What a PqqD family protein asks of a nanobody: a walk through one design run

Our target is a PqqD family protein from Bacillota, possibly one domain of a longer chain: MAIPFIMMSLDKPRKLRFGMGAMVEFEQLTGIKLMELNDEMSMDVCSKLLWIMLKQEDKELTLEKTCELIDEYAESITEVITAITKAIEAAFQKETNHPNVKPLKK
Our starting binder is a nanobody, numbered sequentially along the chain shown: EVQLVESGGGLVQAGESLRLSCAASGSVLFILETGWYRQPPGKQREGVAAIDIDGDLTYAESVKGRFAISKANAKNTVYLQMNSLRPEDTAVYYCKVRHMGQDYWGQGTQVTVSS

The predicted pose of the binder on its target:
């Protein structure tokens, strides 16, 4: 299964991926199930999610360095949350067919 | 589980405006992909306006220039501003939010436009 990535500009363009291995790692690290994420969101959880997503493409990246990247390069915490959310939605993307609904044309 | 509640529908005269709201609650992190759909009497539900995951807006040709979709993530709420309403806009309006690969729909709110 090819898990899509999301691009995020930090010190350089970086890829975020949230595949099954990353999901399992997140749950093991935090004890938080993905379905509980909104209820458990904190700066601690947010930084760990971003770190796990980034280290899929940069295996030497540490949580401490990730926090430094956020501090130095992210325009806002909202940008970080948006990027994390995009990566989660990309991992759960599914084609829906609604035969009784006319779709919008792009 | 995501729950969506539409409000703001009603009976108005042609040429008037309405603003629909769609409040999301439950396990929703951030509303990114969302849209408004409508089902006119005796017709298939059809797309009206949408925001895609990149924030790009799309409108049905019949509503361009009259309707505006927006969202306020601080309130987990999606809006549809409907201006210059016409009798043809009469329908049940539904909001949709995509969350974790699933589409969630509201219960619908009736908009009736009389001439």
């Amino acid at each position: 299964m090819a898990i899509p990535f999301i691009m995020m500009s930090l010190d350089k363009p970086r890829k975020l991926r949230f595949g099954m291995g990353a999901m399992v790692e997140f749950e093991q690290l935090t004890g938080i199930k993905l379905m509980e994420l909104n209820d458990e969101m904190s700066m601690d959880v947010c930084s760990k999610l971003l770190w796990i997503m980034l280290k899929q493409e940069d295996k030497e990246l540490t949580l401490e360095k990730t926090c430094e990247l956020i501090d130095e390069y992210a325009e806002s915490i909202t940008e970080v949350i948006t990027a994390i959310t995009k990566a989660i939605e990309a991992a759960f993307q599914k084609e829906t067919n609604h035969p009784n609904v006319k779709p919008l044309k792009k | 589980e995501v729950q969506l509640v539409e409000s703001g529908g009603g009976l108005v005269q042609a040429g008037e405006s309405l603003r629909l709201s769609c409040a999301a609650s439950g396990s929703v992190l951030f509303i990114l992909e969302t849209g408004w759909y409508r089902q006119p009497p005796g017709k298939q539900r059809e797309g009206v306006a949408a925001i895609d995951i990149d924030g790009d807006l799309t409108y049905a040709e019949s509503v361009k220039g009259r309707f505006a979709i927006s969202k306020a993530n601080a309130k987990n709420t999606v809006y549809l501003q409907m201006n210059s309403l016409r009798p043809e806009d009469t329908a049940v309006y539904y909001c949709k939010v995509r969350h974790m690969g699933q589409d969630y729909w509201g219960q619908g709110t009736q908009v009736t436009v009389s001439s």
All the structures and all the binding effects I describe are computed predictions; none has been measured at the bench.

The first mutant changes the third binding loop, CDR3, with three substitutions: arginine 98 to asparagine, glycine 101 to tyrosine and aspartate 103 to glutamate. In the starting design, the Arg98 side chain hydrogen-bonds to the backbone of target Lys94, Gly101 makes only slight contact with the target, and Asp103 hydrogen-bonds to target Thr96 and His98. Predicted binding is essentially unchanged, so the start remains the running best. The modelled pose shifts: Tyr101 now packs on target Leu34 and Met35 and bonds to the backbone of Leu34, while Asn98 and Glu103 keep only marginal contact. Perhaps the tyrosine's new contacts offset the polar ones that are lost.

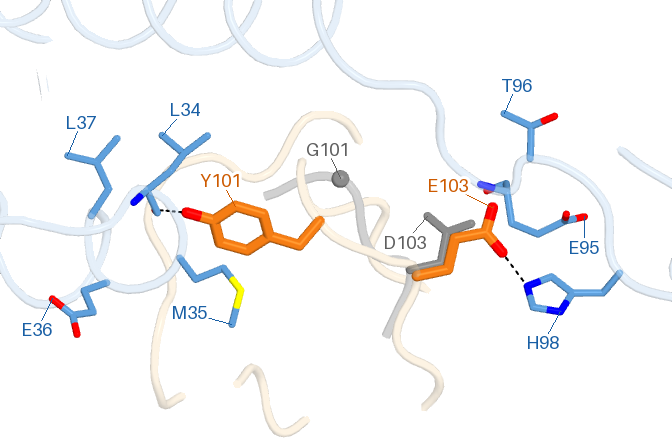
Glycine 101 to tyrosine and aspartate 103 to glutamate, with the old side chains in gray, the new ones in orange and target residues including Leu34, Met35, Thr96 and His98 in blue. In every panel, a dashed line is a polar contact in that particular model; a bond that most other predictions lack is treated as absent in the text.

The next mutant turns to CDR1, again from the starting design: valine 28 to threonine and phenylalanine 30 to glutamine. Val28 uses its backbone to hydrogen-bond with target Asn38, and Phe30 packs on target Ile81, Thr82 and Thr85. This mutant ranks better and becomes the running best. Gln30 still packs on Ile81 and Thr82 and adds a hydrogen bond to Thr82, whereas Thr28 only grazes the loop at Leu37 to Asp39. A polar side chain beside a threonine may explain the gain, though the two substitutions are not separated here.

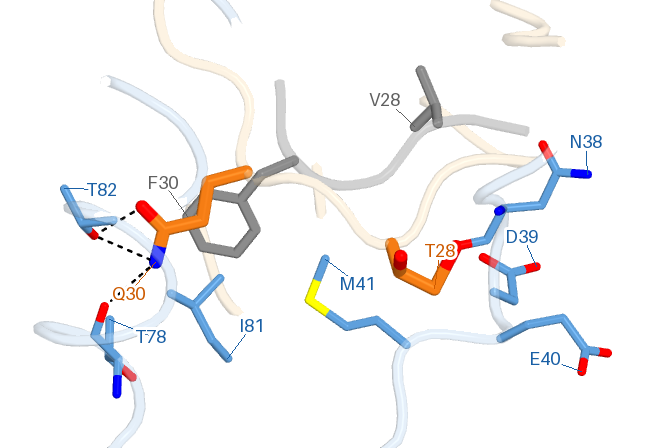
Phenylalanine 30 to glutamine and valine 28 to threonine, near target Asn38, Asp39, Ile81 and Thr82.

Now a single substitution on that design: leucine 29 to alanine, also in CDR1. Leu29 packs on target Thr85 and Ile88. Computed binding goes down sharply, and the running best stays put. The model no longer settles on a placement it trusts, so there are no new contacts to interpret. Losing a large nonpolar side chain may weaken the hold of CDR1 in this particular setting.

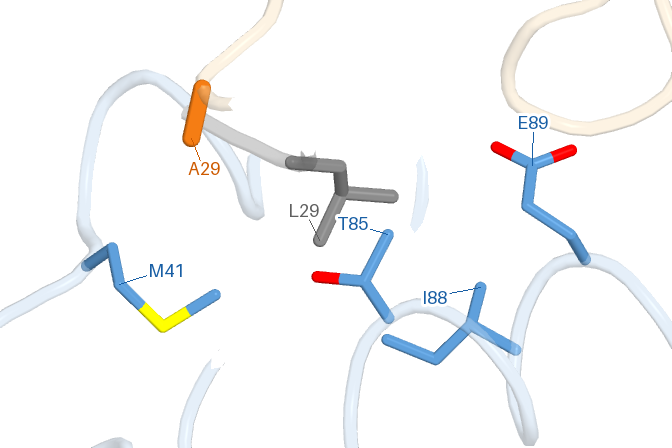
Leucine 29 to alanine, with target Met41, Thr85, Ile88 and Glu89.

The following mutant combines glycine 26 to aspartate in CDR1, tyrosine 59 to leucine in CDR2 and methionine 100 to arginine in CDR3. Gly26 and Tyr59 touch target Asn38 and Leu104 only lightly. Met100 does more: it packs on target Leu34, Met35, Ile88 and Phe92, and its backbone bonds to Glu89. The mutant ranks far worse and is set aside, again without a dependable predicted pose. A charged arginine is probably a poor match for those nonpolar neighbors, but the grouping leaves the blame unassigned.

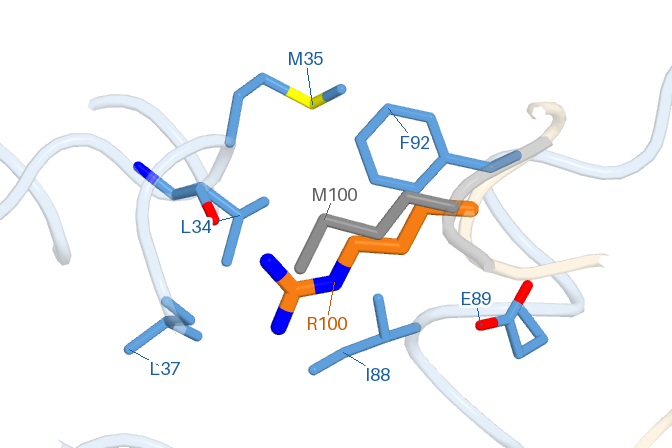
Methionine 100 to arginine, laid onto the earlier design's pose, with target Leu34, Met35, Ile88, Glu89 and Phe92.

Position 100 comes up again in a mutant carrying threonine 28 to asparagine, glutamate 33 to asparagine and methionine 100 to tryptophan. Thr28 has slight contact with target Leu37, Asn38 and Asp39, Glu33 has no steady contact, and Met100 sits as just described. The combination is predicted to impair binding, and the running best is kept. Trp100 retains the backbone bond to Glu89 but packs on Leu37, Asn38, Met41, Thr85 and Ile88, giving up Leu34, Met35 and Phe92. Asn28 merely brushes Met41, and Asn33 still lacks steady contact. Tryptophan may simply be too large for the place methionine occupies.

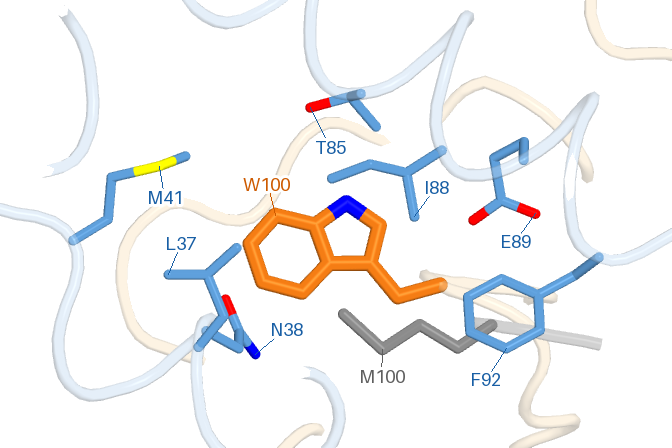
Methionine 100 to tryptophan, with target Leu37, Asn38, Met41, Thr85, Ile88, Glu89 and Phe92.

Leucine 29 to alanine returns in the next mutant, now accompanied by leucine 32 to isoleucine and histidine 99 to arginine. Leu29 packs on target Thr85 and Ile88, Leu32 on Thr85 and Lys86, and His99 only skims Glu89. Predicted binding is improved, and all three substitutions are carried forward. Ala29 now packs on Asp39 and bonds to it through its backbone, Ile32 packs on Thr85, Lys86 and Glu89, and the Arg99 side chain bonds to the backbone of Leu37. Elsewhere, Ile53 packs on Thr82 and Thr85, and Asp54 forms a salt bridge with Lys86, while Gln30 loses its Thr82 contacts. Arginine's long polar side chain may help to support the rearranged loop, but the trio's effects cannot be divided.

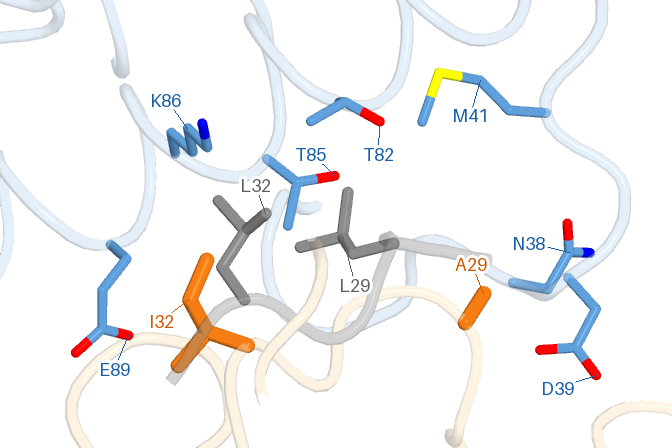
Leucine 29 to alanine and leucine 32 to isoleucine, with target Asn38, Asp39, Thr85, Lys86 and Glu89.

From this new running best, a mutant pairs methionine 100 to valine with glutamine 102 to leucine, both in CDR3. Met100 has its packing among Leu34, Met35, Ile88 and Phe92 and its backbone bond to Glu89; Gln102 makes slight contact with target Glu95. The pair is expected to reduce affinity greatly, so it is dropped. No trustworthy placement emerges. Valine is smaller than methionine and may fill that nonpolar site less well.

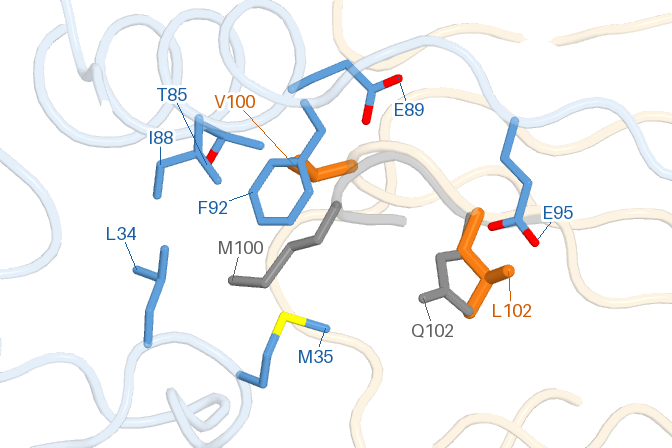
Methionine 100 to valine and glutamine 102 to leucine, laid onto the earlier design's pose, with target Leu34, Met35, Ile88, Phe92 and Glu95.

The next mutant reverses two earlier changes, threonine 28 to valine and glutamine 30 to phenylalanine, and adds aspartate 56 to leucine in CDR2. Thr28 is hydrogen-bonded to target Asp39, Gln30 has slight contact with Leu37, Asn38, Met41 and Thr85, and Asp56 has no steady contact. Computed binding goes up by a large margin, and this is the new running best. Phe30 does not resume its starting contacts: it now packs among Leu34, Leu37, Met41, Leu49, Ile84, Thr85 and Ile88. Val28 pairs backbone to backbone with Leu37 and packs on Asn38 and Asp39, while Leu56 still has no steady partner. Ser27 gains packing on Glu36, and Asn76 a hydrogen bond to Asp39; Arg99 loses its bond to Leu37. A nonpolar aromatic ring suits these mostly nonpolar surroundings, a likely contributor to the gain.

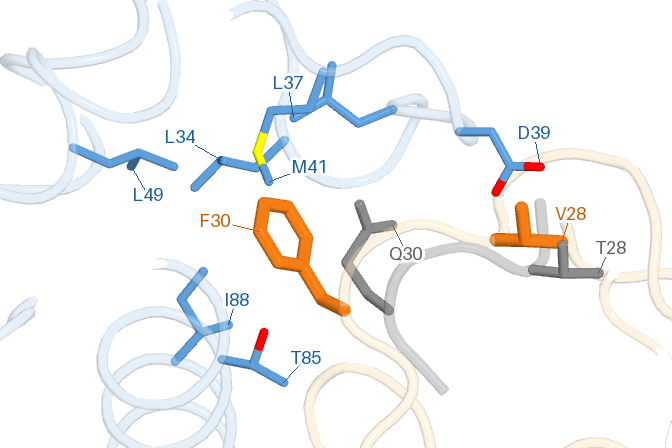
Glutamine 30 to phenylalanine and threonine 28 to valine, with target Leu34, Leu37, Asp39, Met41, Leu49, Thr85 and Ile88.

We now test isoleucine 53 to alanine in CDR2 together with arginine 98 to glycine and glycine 101 to aspartate in CDR3. Ile53 packs on target Thr82 and Thr85. Arg98 forms a salt bridge with Glu89 and bonds to the backbone of Lys94, and Gly101 offers Glu89 a backbone hydrogen bond. This mutant ranks far worse, and nothing is carried forward. Its predicted pose is too uncertain to read. Removing a positive charge beside Glu89 while adding a negative one nearby is a plausible cause, though Ile53 was trimmed too.

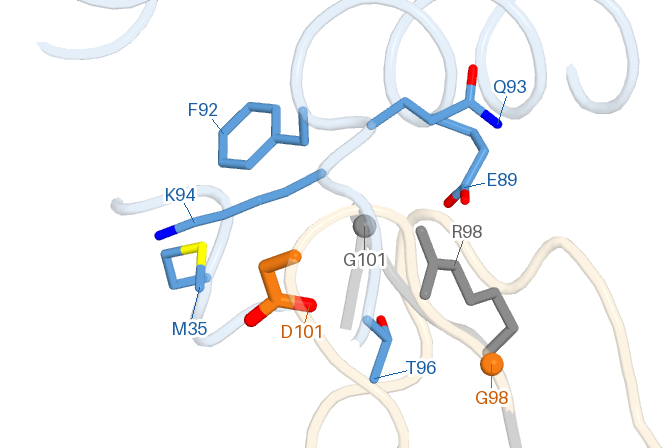
Glycine 101 to aspartate and arginine 98 to glycine, laid onto the earlier design's pose, with target Met35, Glu89, Phe92, Lys94 and Thr96.

Another CDR3 mutant makes methionine 100 to phenylalanine and aspartate 103 to glutamine. Met100 has its familiar neighbors, and Asp103 packs on target His98 and hydrogen-bonds to it. Predicted binding is strongly reduced, and the running best holds. Phe100 keeps Leu34, Met35 and Ile88 but loses Phe92 and the backbone bond to Glu89. Gln103 makes only slight contact with Thr96, and CDR1 loses contacts with Glu36 and Leu37, although Arg99 regains its bond to the Leu37 backbone. The bulkier, more rigid phenylalanine may fit less well than methionine, but the change at 103 clouds the reading.

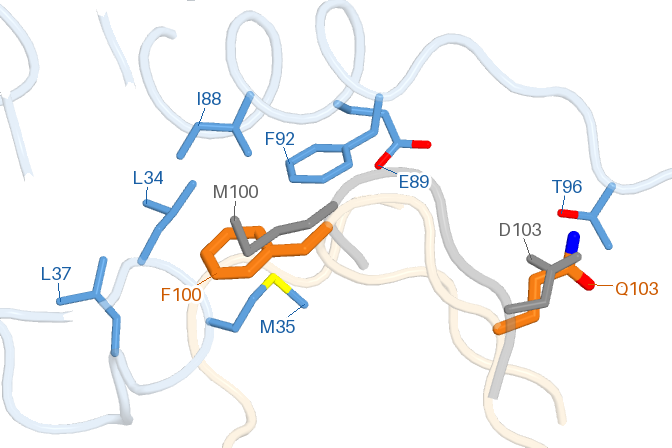
Methionine 100 to phenylalanine and aspartate 103 to glutamine, with target Leu34, Met35, Ile88, Glu89, Phe92 and Thr96.

Here the substitutions are phenylalanine 30 to tryptophan, tyrosine 59 to histidine and aspartate 103 to glutamate. Phe30 lies in its nonpolar surroundings, Tyr59 has a light touch on target Leu104, and Asp103 engages His98. The mutant ranks worse and is not adopted. Trp30 keeps most of phenylalanine's neighbors but not Leu34, His59 changes little, and Glu103 keeps the hydrogen bond to His98 without the packing. Ser27, Val28 and Ala29 also lose contacts with Glu36 or Leu37. Tryptophan's extra size may disturb CDR1, though it was not tested alone.

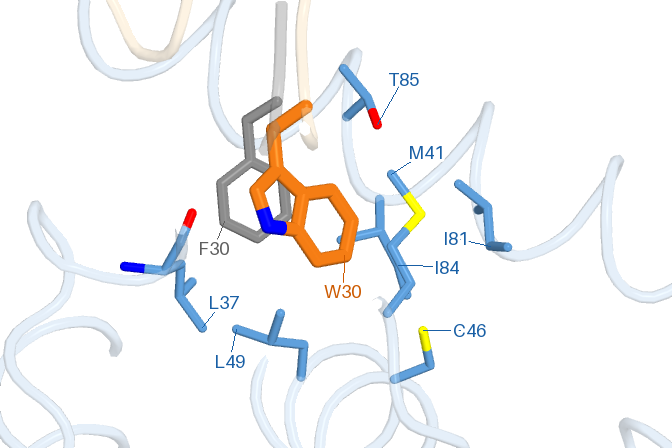
Phenylalanine 30 to tryptophan, with target Leu37, Met41, Leu49, Ile84 and Thr85.

Next come isoleucine 32 to arginine and aspartate 103 to serine. Ile32 packs on target Thr85, Lys86 and Glu89; Asp103 again packs on and hydrogen-bonds to His98. Computed binding stays about level, so the running best is retained. Arg32 packs on Thr85 and Glu89 but not Lys86, and Ser103 has no steady contact. Some CDR1 contacts are exchanged for others, including new packing on Glu40. Arginine's charge suits Glu89 but not Lys86, which may be why little is gained.

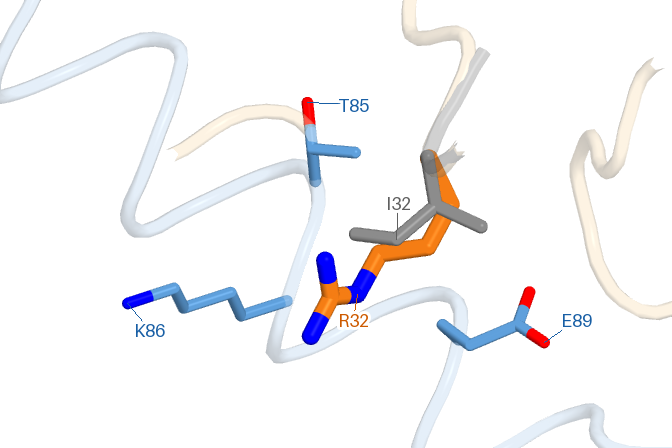
Isoleucine 32 to arginine, with target Thr85, Lys86 and Glu89.

The mutant after that joins alanine 29 to isoleucine with aspartate 54 to tyrosine. Ala29 pairs through its backbone with target Leu37 and packs on Leu37 and Asn38, while Asp54 holds a salt bridge with Lys86. Together they are expected to reduce affinity, and neither is kept. Ile29 reaches more of the loop, packing on Asp39 and Met41 as well, but the backbone pairing of both 28 and 29 with Leu37 disappears. Tyr54 packs on Thr82 and Lys86 and hydrogen-bonds to Lys86. One likely cost is that neutral tyrosine cannot replace aspartate's charge opposite lysine.

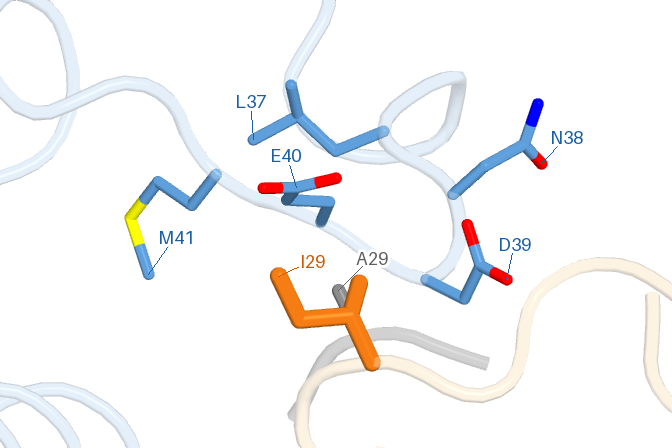
Alanine 29 to isoleucine, with target Leu37, Asn38, Asp39, Glu40 and Met41.

Two more CDR1 substitutions follow: serine 27 to lysine and isoleucine 32 to leucine. Ser27 packs on target Glu36, and Ile32 on Thr85, Lys86 and Glu89. Predicted binding is reduced, leaving the running best in place. Lys27 still packs on Glu36, but Leu32 loses Thr85, and nearby Val28, Ala29 and Phe30 lose contacts with Leu37 or Leu34. Lysine's attraction to Glu36 evidently does not compensate in the model; its greater size may unsettle the loop.

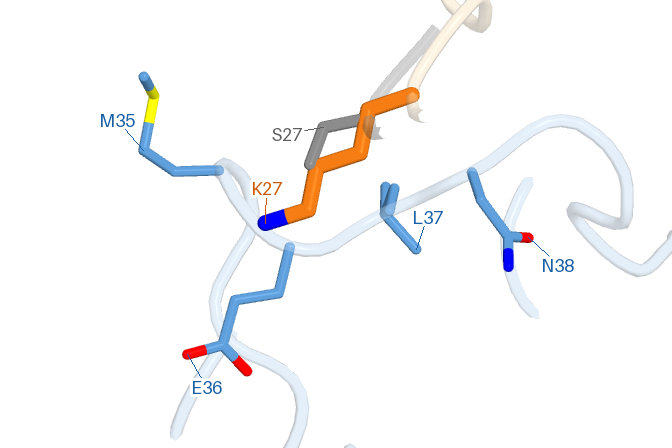
Serine 27 to lysine, with target Met35, Glu36, Leu37 and Asn38.

A wider mutant has serine 27 to threonine, valine 28 to arginine and isoleucine 53 to asparagine. Ser27 packs on target Glu36, Val28 pairs with the Leu37 backbone and packs on Asn38 and Asp39, and Ile53 packs on Thr82 and Thr85. It ranks far worse and goes no further. Arg28 has no steady contact despite nearby Asp39, Thr27 contacts the target only weakly, and Asn53 swaps its packing for a hydrogen bond to Glu89. Polar asparagine may be a poor substitute for nonpolar isoleucine, but three changes share this result.

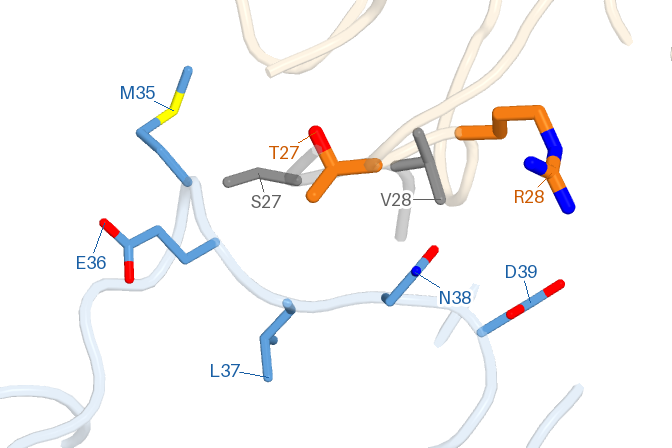
Serine 27 to threonine and valine 28 to arginine, with target Met35, Glu36, Leu37, Asn38 and Asp39.

A related mutant uses valine 28 to isoleucine, isoleucine 53 to serine and glycine 101 to tyrosine. The first two residues have the contacts just given, and Gly101 bonds through its backbone to target Glu89. This combination is predicted to impair binding severely, so it too is left behind. The pose shifts, leaving Ile28 without steady contact. Ser53 hydrogen-bonds to Gln93, and Tyr101 packs on Met35 and Phe92 but loses the Glu89 bond. Small, polar serine cannot supply isoleucine's nonpolar bulk, which may be part of the loss.

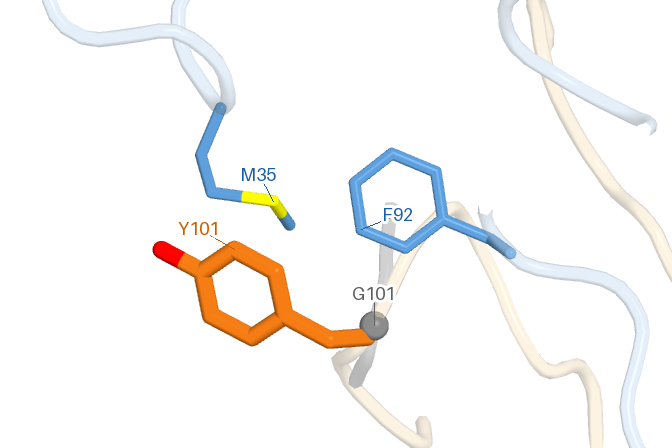
Glycine 101 to tyrosine, with the old binder laid onto the new pose, near target Met35 and Phe92.

The next mutant replaces phenylalanine 30 with asparagine, threonine 58 with tryptophan and methionine 100 with lysine. Phe30 and Met100 both pack against largely nonpolar target surfaces, and Thr58, in CDR2, packs on target Leu104 and Lys106. Computed binding falls steeply; the running best survives unchanged. The model gives no reliable pose. Placing a polar side chain at 30 and a charged one at 100 probably forfeits nonpolar packing, while the role of Trp58 remains unclear.

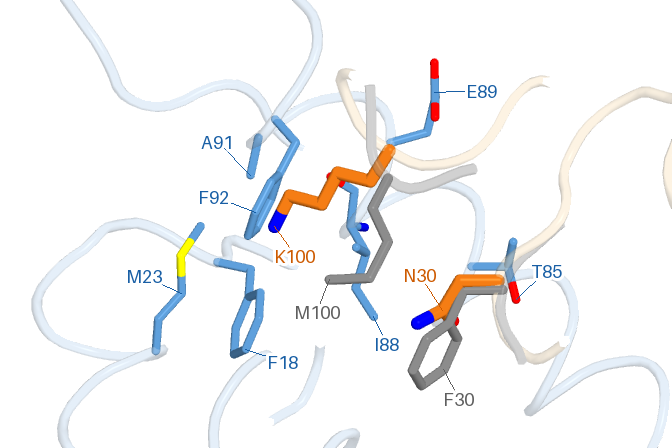
Phenylalanine 30 to asparagine and methionine 100 to lysine, laid onto the earlier design's pose, with target Thr85, Ile88, Glu89 and Phe92.

Then a lone substitution: valine 28 to threonine. Val28 pairs backbone to backbone with target Leu37 and packs on Asn38 and Asp39. The mutant ranks better and becomes the running best. Thr28 keeps the Leu37 pairing, and its side chain adds a hydrogen bond to the backbone of Asp39. Arg99 also recovers its bond to the Leu37 backbone. Because nothing else changed, the predicted gain belongs to this substitution, probably through threonine's ability to hydrogen-bond where valine's side chain cannot.

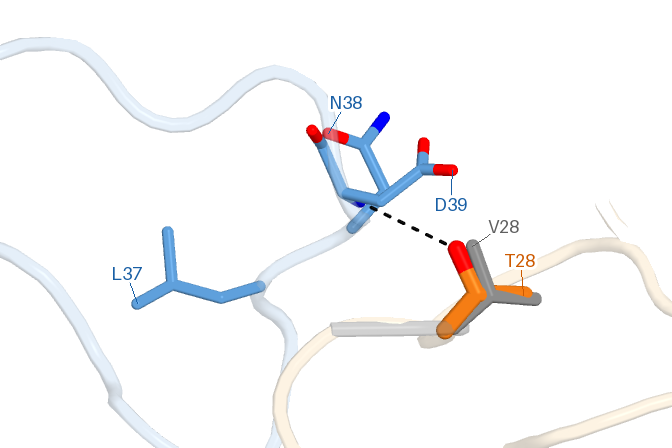
Valine 28 to threonine, with target Leu37, Asn38 and Asp39.

From there, a mutant brings together glycine 26 to valine, aspartate 54 to arginine and tyrosine 59 to asparagine. Gly26 and Tyr59 have only light contact with target Asn38 and Leu104, while Asp54 is in its salt bridge with Lys86. Predicted binding is greatly reduced, and the running best is not replaced. Arg54 packs on Thr82 but puts a positive charge close to that of Lys86, the likeliest single problem. Thr28 also loses its bonds to Leu37 and Asp39, and Val26 and Asn59 add little.

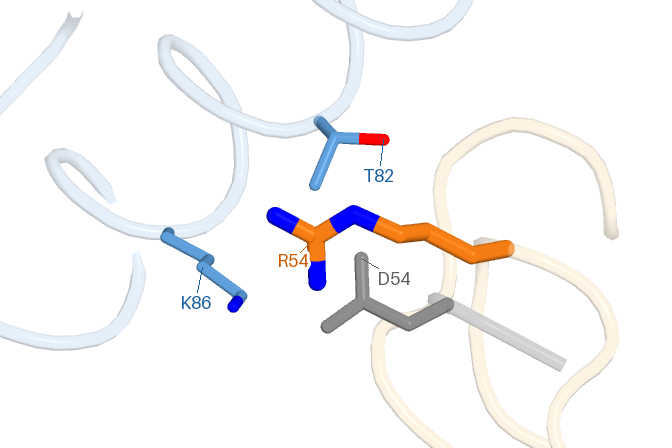
Aspartate 54 to arginine, with target Thr82 and Lys86.

That closes the series, and the overall best is the design that gained threonine 28 on its own. It is predicted to bind far better than the start, from which it differs by Thr28, Ala29, Ile32, Leu56 and Arg99: EVQLVESGGGLVQAGESLRLSCAASGSTAFIIETGWYRQPPGKQREGVAAIDIDGLLTYAESVKGRFAISKANAKNTVYLQMNSLRPEDTAVYYCKVRRMGQDYWGQGTQVTVSS

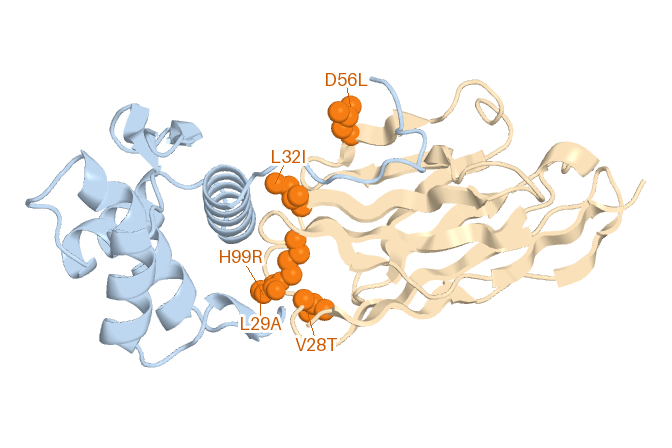
The whole final complex, with the target in pale blue, the binder in pale orange and the side chains that differ from the start as orange spheres.

So what does this target want from a binder? The predictions favor a CDR1 that lies along target residues 34 to 41 and reaches the helix around Thr85. Position 30 favors phenylalanine once the loop has rearranged; glutamine did well only in the earlier setting, and tryptophan and asparagine appeared in weaker combinations. Position 28 favors threonine, the clearest lesson because it was tested alone. Small alanine suits position 29 in the final loop, yet it failed by itself in an earlier design, so it depends on its surroundings. Isoleucine works at 32, where arginine came out about even and leucine appeared in a weaker pair.

In CDR2, the predictions favor a nonpolar isoleucine at 53, facing Thr82 and Thr85, and an acid at 54, facing Lys86. In CDR3, they favor methionine at 100: every replacement tried there, whether charged, aromatic or smaller, came in a mutant that ranked worse, though never alone. Arg98 appears useful opposite Glu89, as does Asp103 near His98, but neither was isolated, and some changes at each left the ranking level. Framework residues 44 to 47 rest against target residues 99 to 102 and were never varied, so their importance is untested.

What the predictions advise against is positive charge beside Lys86, polar or charged side chains in the nonpolar sites under positions 30 and 100, and extra bulk in CDR1 that costs the backbone pairing with Leu37. More contact is not automatically better: Ile29 touched more of the target, and its mutant still ranked worse.